# Fitting a helical minibinder to carbonic anhydrase

The site on this carbonic anhydrase poses a problem of mixed chemistry. One part is helical, with methionine and isoleucine set among acids and lysines, while the other consists of loops containing prolines and asparagines. A binder must cover nonpolar surface without leaving polar groups stripped of water and unpaired.

Target sequence: MQILEQVLAANQTFTKNLSDQFVHYFSEPSKMPKRQLAIFTCMDTRLVDFLEPAMGIKRGEAKVIKNAGNSVTGPFEATIRSLIVGIFELGVKEVFVIGHLDCGVSHTTSQGLTEKMLARGISPDAIKMIEKELEDWLDHFHHPINNVKEVVDKIHNNPLIPKDVPIHGLMFNPHTGELEVVVNGY

Starting binder, 67 residues: SAEETIRDGLNFLKESLEELAIYIVLMRAQGEQTGDKEKAERLIQKKIDDFEDLVQIFKDIVKRLLQ

In silico complex, binder last:
């Protein structure tokens, strides 16, 4: 409500100054990522405006997919569907799976999350229906490095993902901006 | 309402069953491609067992709401 008005005001200022900041961006190619790259990473707020610069990635150069804990929870869930579109329709030829140090998902339990949901009035019946999936996801979430390795394997071994698409695993330090290779997908 | 809760639960079960069918097909294909068929079948069986548990949870909710 109040945040919506703040965003709309920022947008008016942004579009008013657009010509000086973005003239060369209007001549850029369309929806195809120039680096032929998809980046799958965490939704952690500390990565916003930090990870892409640390990778040397600019507007128009990569597809970026984010979720909680950079998790893949099934062989045809939303992340996998996004990768399929990227690879088959949008020219993606390589994928980075990027986890990060100090990941908040590693401290979240299914019980802790459901207690907070109940406290805010979410139906106990609705929670009961999804409780097992929360347990399987959150209570079996390993160290962020292990999760990156597992996600790389899940994507690479997915029968819908071509084997000639390298799937790399990286770890990002949100405090220093440092990247480290965990899996070389070549 | 009880009726709305039951309707929402039935829709969730329908979607979960459709996802299970997809899961079985893709995980078997993965097992064939990687050669790790035993792991694939264990994951499939766990997913089937989880769906059976979900059905039972829903049945218990319905019993409570309709008494």
């Amino acid at each position: 409500m109040q945040i919506l008005e703040q965003v709309l005001a920022a947008n008016q200022t942004f579009t008013k100054n657009l010509s000086d900041q973005f003239v060369h961006y209007f001549s850029e190619p369309s929806k195809m990522p120039k680096r032929q790259l998809a980046i799958f990473t965490c939704m952690d707020t500390r990565l916003v405006d930090f990870l892409e610069p640390a990778m040397g990635i600019k507007r128009g150069e990569a597809k970026v997919i984010k979720n909680a804990g950079n998790s893949v929870t099934g062989p045809f869930e939303a992340t996998i569907r996004s990768l399929i579109v990227g690879i088959f329709e949008l020219g993606v030829k390589e994928v980075f799976v990027i986890g990060h140090l100090d990941c908040g998902v590693s401290h979240t339990t299914s019980q802790g999350l459901t207690e907070k949901m109940l406290a805010r009035g979410i139906s106990p019946d609705a929670i009961k229906m999804i409780e097992k999936e929360l347990e399987d996801w959150l209570d079996h979430f390993h160290h962020p490095i292990n999760n990156v390795k597992e996600v790389v394997d899940k994507i690479h071994n997915n029968p819908l993902i071509p084997k000639d698409v390298p799937i790399h695993g990286l770890m990002f330090n949100p405090h220093t901006g440092e990247l480290e290779v965990v899996v070389n997908g070549y | 309402s009880a009726e709305e809760t039951i309707r929402d639960g039935l829709n969730f079960l329908k979607e979960s069953l459709e996802e299970l069918a997809i899961y079985i097909v893709l995980m078997r294909a993965q097992g064939e491609q990687t050669g790790d068929k035993e792991k694939a079948e264990r994951l499939i069986q766990k997913k089937i067992d989880d769906f059976e548990d979900l059905v039972q949870i829903f049945k218990d909710i319905v019993k409570r709401l309709l008494q």

All structures and outcomes here are computed, and no affinity has been measured. Each trial is compared with the baseline, the best design so far, and mutations always refer to the binder.

## 1. I22L

It would seem that I22L leaves predicted affinity where it was. Ile22, in the binder's first helix, rests against the target's Phe76, whereas leucine only grazes it. This loop contact appears to contribute little, and isoleucine stays.

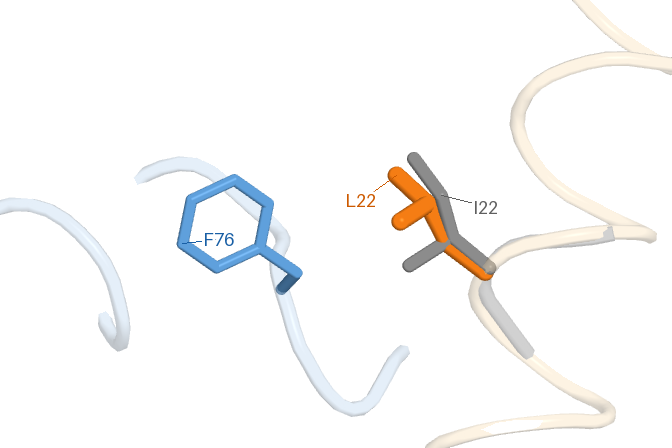
I22L beside the target's Phe76, with the old side chain gray, the new one orange and target residues blue, as in all close-ups. In every panel, a dashed line is a polar contact in that particular model; some don't hold up in repeat predictions, and the text doesn't count them.

## 2. Q33R

As for Q33R, the binder is predicted to bind better. Gln33, in the first helix, lies against the target's Pro159. Arginine instead hydrogen-bonds to the backbone of His156, Asn158 and Ile161 and contacts Asn157 and Lys163. Its long reach and hydrogen-bond donors suit backbone carbonyls, which probably outweighs repulsion from Lys163. Arg33 joins the baseline.

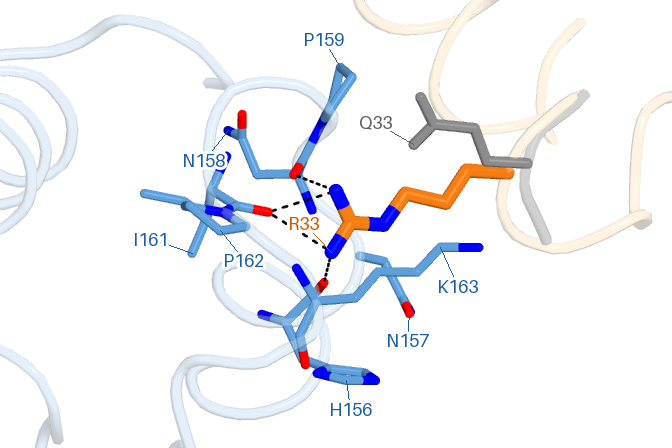
Q33R with the target's His156, Asn158, Ile161 and Lys163.

## 3. F12L, L26I, K46M and I61E

Predicted affinity after F12L, L26I, K46M and I61E stands far below the baseline's. No reliable complex emerges, so only the old contacts are known. Phe12 covers the target's Met129 and Ile130, Leu26 meets Pro75, Pro159 and Leu160, Lys46 pairs with Asp136, and Ile61 touches Asp125 and Met129. Removing a salt bridge or placing glutamate near Asp125 could hurt, but the causes cannot be separated. The set is dropped.

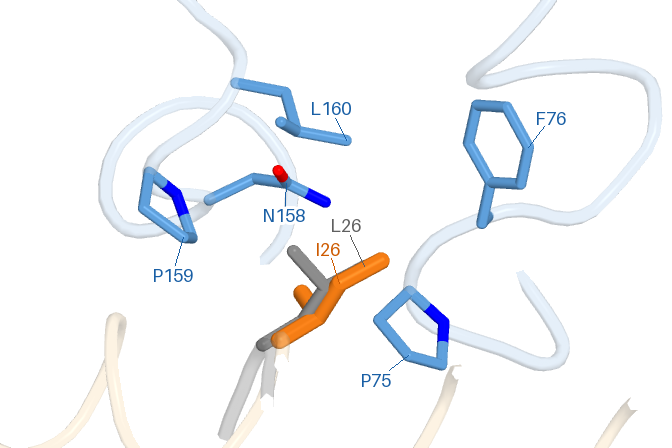
L26I with the target's Pro75, Pro159 and Leu160.

## 4. T34Y

T34Y seems to lower predicted affinity. Like threonine, tyrosine contacts the target's Asn157, and it adds Lys163 and a hydrogen bond to the His156 backbone. However, the binder's Arg33 loses its own hold on His156 and Asn157, while gaining Pro159. The ring may be competing with a better-suited neighbor, and Thr34 remains.

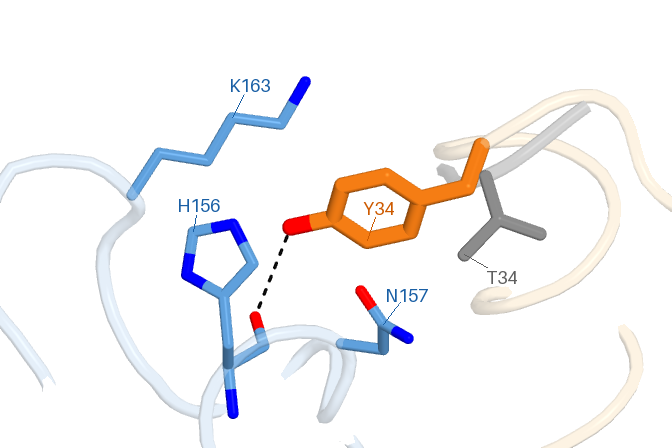
T34Y with the target's His156, Asn157 and Lys163.

## 5. L54V

With L54V, the binder is expected to bind about as well as before. Leu54, in the second helix, touches the target's Met129, and so does the smaller valine. Leucine's extra carbon appears dispensable, though the baseline is unchanged.

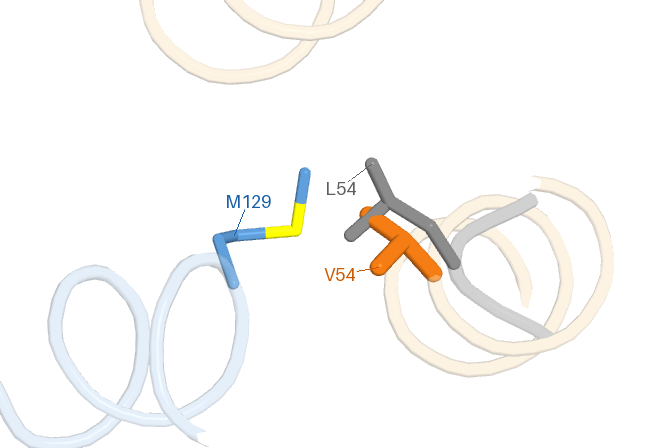
L54V beside the target's Met129.

## 6. I57L

Computed affinity after I57L is roughly level with the baseline's. In the second helix, leucine keeps isoleucine's contact with the target's Lys128 and also reaches Met129. Meanwhile, the binder's Ile61 leaves Met129 and Thr5 leaves Asp125, so gains and losses may cancel. Ile57 stays.

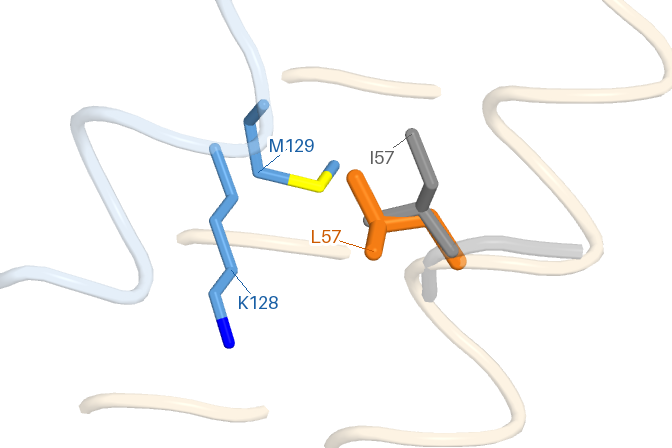
I57L with the target's Lys128 and Met129.

## 7. R33L

It would seem that R33L leaves predicted affinity lower. Leucine still touches the target's Lys163, but its side chain cannot make arginine's hydrogen bonds to the backbone. The Asn157 contact also goes, as does that between the binder's Thr5 and Asp125. Nonpolar bulk looks a poor substitute here, and Arg33 is retained.

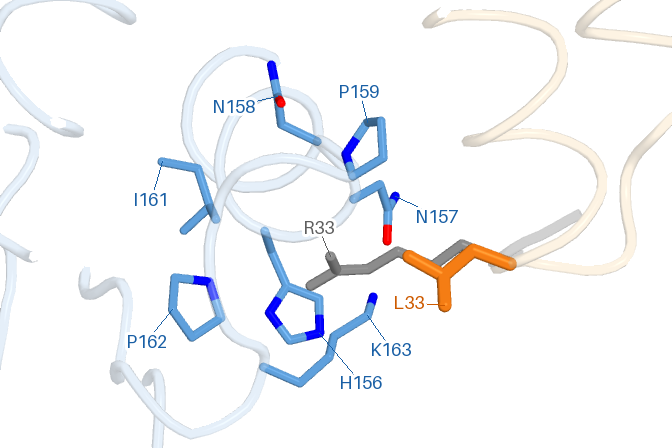
R33L with the target's His156, Asn158, Ile161 and Lys163.

## 8. F12K

As for F12K, the model has the binder binding better. Phe12, in the first helix, covers the target's Met129 and Ile130. Lysine preserves both contacts and adds a salt bridge to Glu133. A hydrocarbon stem with a charged tip plausibly suits a nonpolar patch bordered by an acid. Lys12 is carried forward.

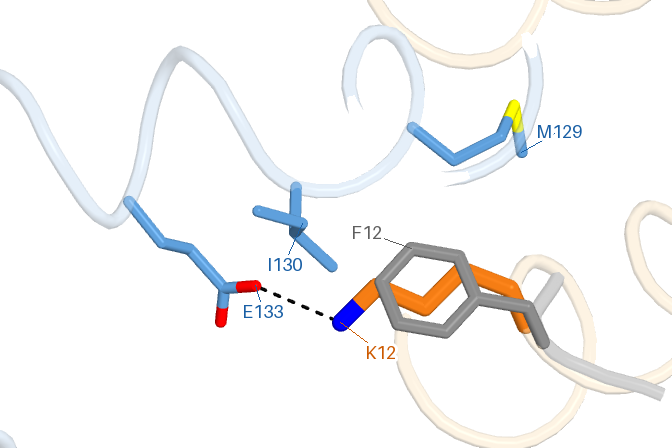
F12K with the target's Met129, Ile130 and Glu133.

## 9. A29L, D50E, L54I and R64Q

Affinity after A29L, D50E, L54I and R64Q is predicted to fall far below the baseline's. Leu29 and Ile54 keep their predecessors' contacts with the target's Pro159 and Met129. Glu50, like aspartate, touches Lys132 but sits near the negative Asp136. Gln64 gives up arginine's salt bridge to Asp125, while the binder's Thr5 leaves Asp125 and Lys12 leaves Met129 and Ile130. These losses could explain the decline without identifying the mutation responsible. None is kept.

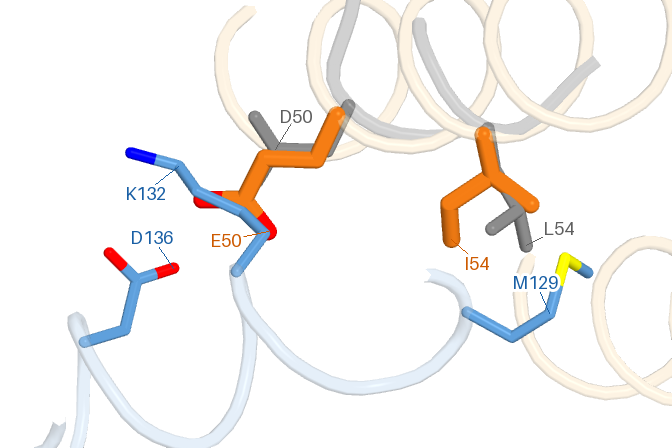
D50E and L54I with the target's Met129, Lys132 and Asp136.

## 10. L26I, R33E, D53N and R64K

Together, L26I, R33E, D53N and R64K leave predicted affinity much lower. The model finds no trustworthy arrangement of the partners. In the baseline, Leu26 fits against the target's loops, Arg64 pairs with Asp125, and Asp53 has no lasting target contact. Glutamate cannot donate Arg33's hydrogen bonds, making R33E a suspect, although L26I also appeared in trial 3. The baseline stands.

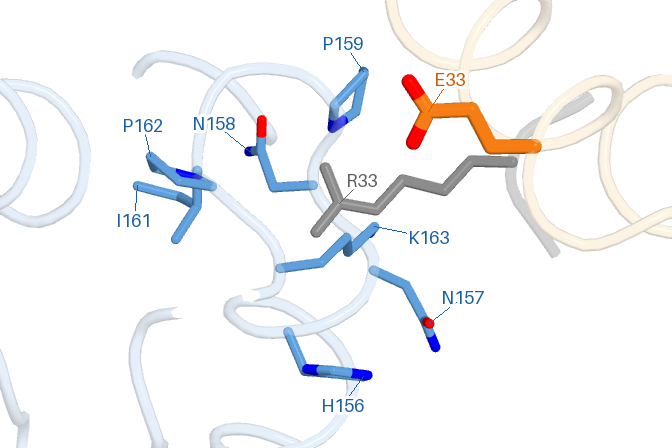
R33E with the target's His156, Asn158, Ile161 and Lys163.

## 11. I22F

With I22F, the binder is expected to bind far worse. Ile22 only brushes the target's Phe76 in the current baseline, and phenylalanine makes fuller contact. That does not explain the loss, though the ring may be harder to accommodate than isoleucine or leucine. Ile22 stays.

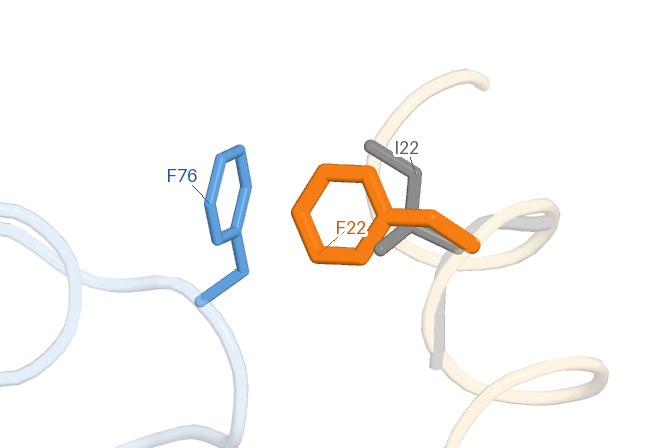
I22F beside the target's Phe76.

## 12. I61W

Modelled affinity after I61W stands far below the baseline's. Tryptophan retains isoleucine's contacts with the target's Asp125 and Met129, but the binder's Thr5, Lys12 and Phe58 lose Asp125, Ile130 and Met129, respectively. The large ring probably props the surfaces apart, and it is discarded.

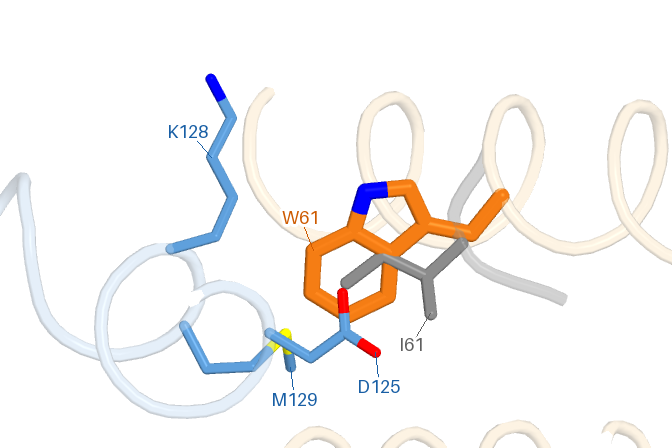
I61W with the target's Asp125, Lys128 and Met129.

## 13. F58H

F58H appears to leave predicted affinity about where it was. Both rings reach from the second helix to the target's Met129, so a smaller, more polar one seems adequate. The baseline keeps Phe58.

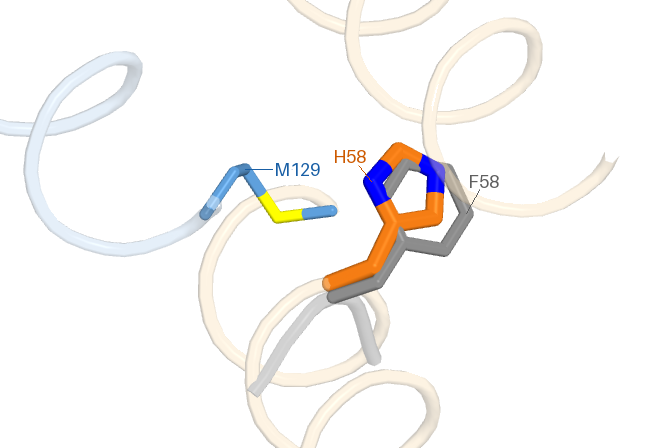
F58H beside the target's Met129.

## 14. L10A, A29M, I57V and F58H

As for L10A, A29M, I57V and F58H, the binder ends up with better predicted binding. Position 10 has no persistent target contact with either residue. Met29, Val57 and His58 maintain contacts with the target's Pro159, Lys128 and Met129, respectively, and the binder's Arg33 now also touches Pro159. A closer fit around that proline may help. F58H alone made little difference, and no single mutation can be credited. All four enter the baseline.

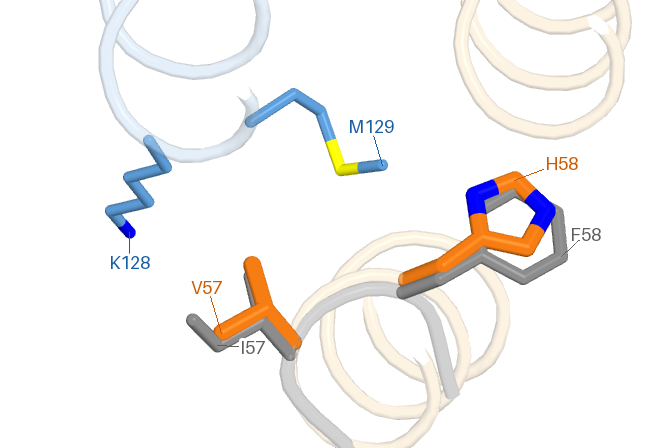
I57V and F58H with the target's Lys128 and Met129.

## 15. R33H

Predicted affinity after R33H drops far below the baseline's. Of arginine's contacts, histidine keeps only the target's Pro159, and the backbone hydrogen bonds vanish. Histidine can donate such bonds but presumably lacks the reach, as glutamine did. Arg33 remains.

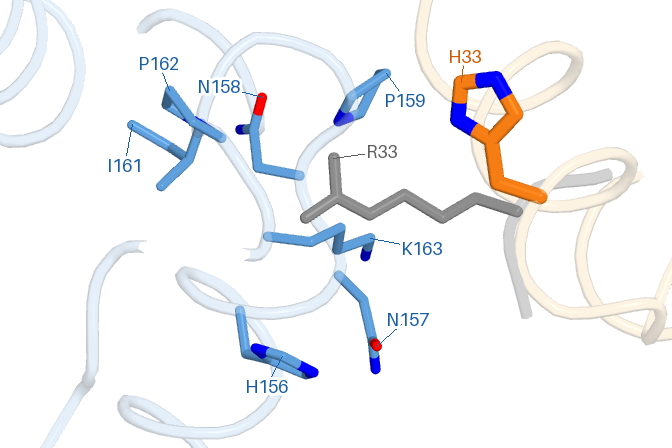
R33H with the target's His156, Asn158, Pro159 and Ile161.

## 16. L54F

It would seem that L54F leaves predicted affinity far lower. Phenylalanine touches the target's Met129 as leucine does, but the binder's Lys12 loses Ile130 and Leu13 loses Met129. Since valine was tolerated, excess bulk disturbing the first helix is a likely cause. Leu54 stays.

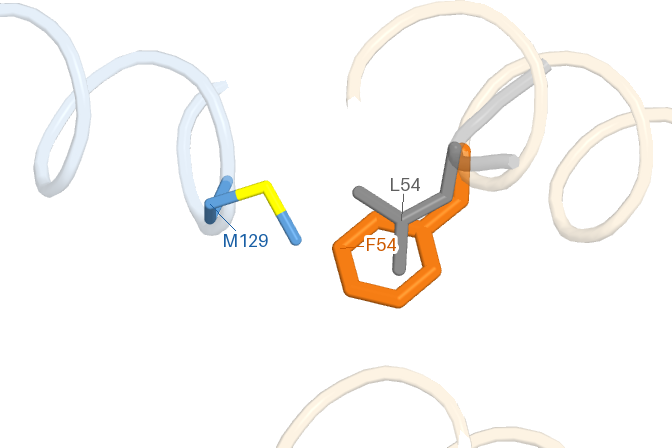
L54F beside the target's Met129.

## 17. L54I

With L54I, the binder is expected to bind about as well as before. Isoleucine matches leucine in size and preserves the contact with the target's Met129. This suggests that L54I alone did not cause the decline in trial 9, although that baseline differed. Leucine is retained.

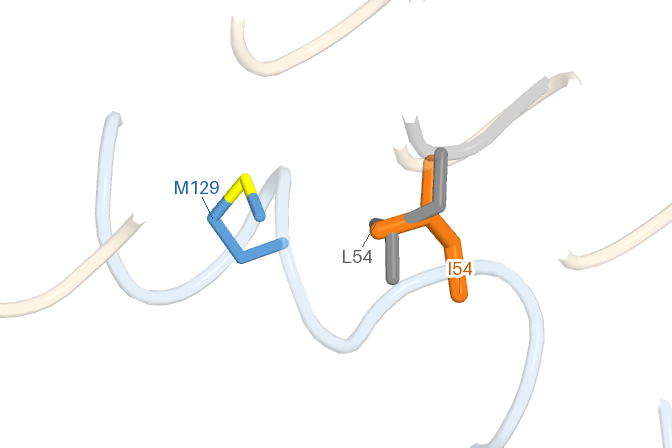
L54I beside the target's Met129.

## 18. G9K, K12R, Q30S and D50Q

Computed affinity after G9K, K12R, Q30S and D50Q stands far below the baseline's. No dependable binding geometry is found. Beforehand, Gly9 skims the target's Met129, Lys12 pairs with Glu133, Gln30 contacts Asn157, and Asp50 touches Lys132. Lysine may not fit where glycine sat, and serine may fall short of Asn157, but neither idea is tested separately. The set is dropped.

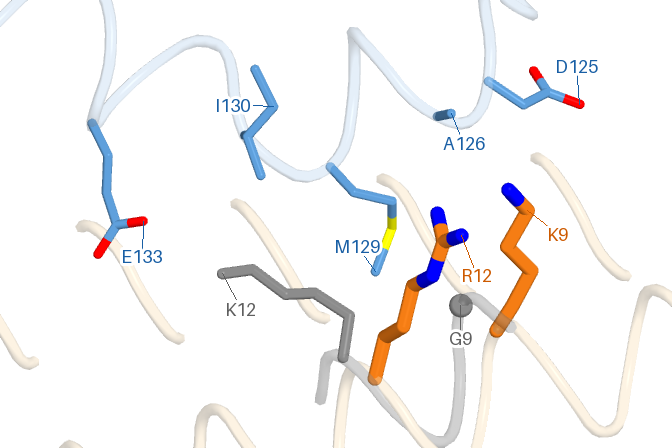
G9K and K12R with the target's Asp125, Met129, Ile130 and Glu133.

## What this target wants from a binder

The best design comes from trial 14 and carries L10A, F12K, A29M, Q33R, I57V and F58H. Its interface is modelled with confidence, and it is predicted to bind far better than the starting binder.

Final sequence: SAEETIRDGANKLKESLEELAIYIVLMRMQGERTGDKEKAERLIQKKIDDFEDLVQVHKDIVKRLLQ

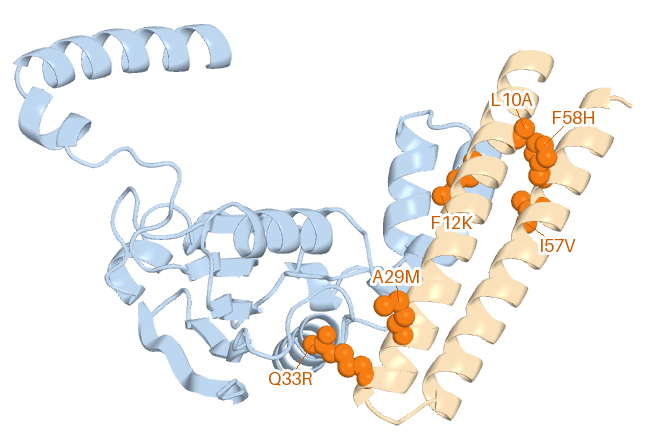
The final complex, with the target pale blue, the binder pale orange and side chains that differ from the start as orange spheres.

The predictions most clearly favor arginine at binder position 33, donating hydrogen bonds to the target's backbone at His156, Asn158 and Ile161, and lysine at 12, lying across Met129 and Ile130 to reach Glu133.

Around the target's Met129, they favor moderate size: leucine, isoleucine or valine at 54, phenylalanine or histidine at 58, and isoleucine at 61. The binder's Leu26 and Met29 cover Pro159, while Lys46 and Arg64 pair with Asp136 and Asp125. These are reasonable to keep, although none was varied alone.

The predictions disfavor shorter replacements for Arg33 and large rings at 22, 34, 54 and 61. Such rings still touch the target, but often at the expense of contacts made by other binder residues.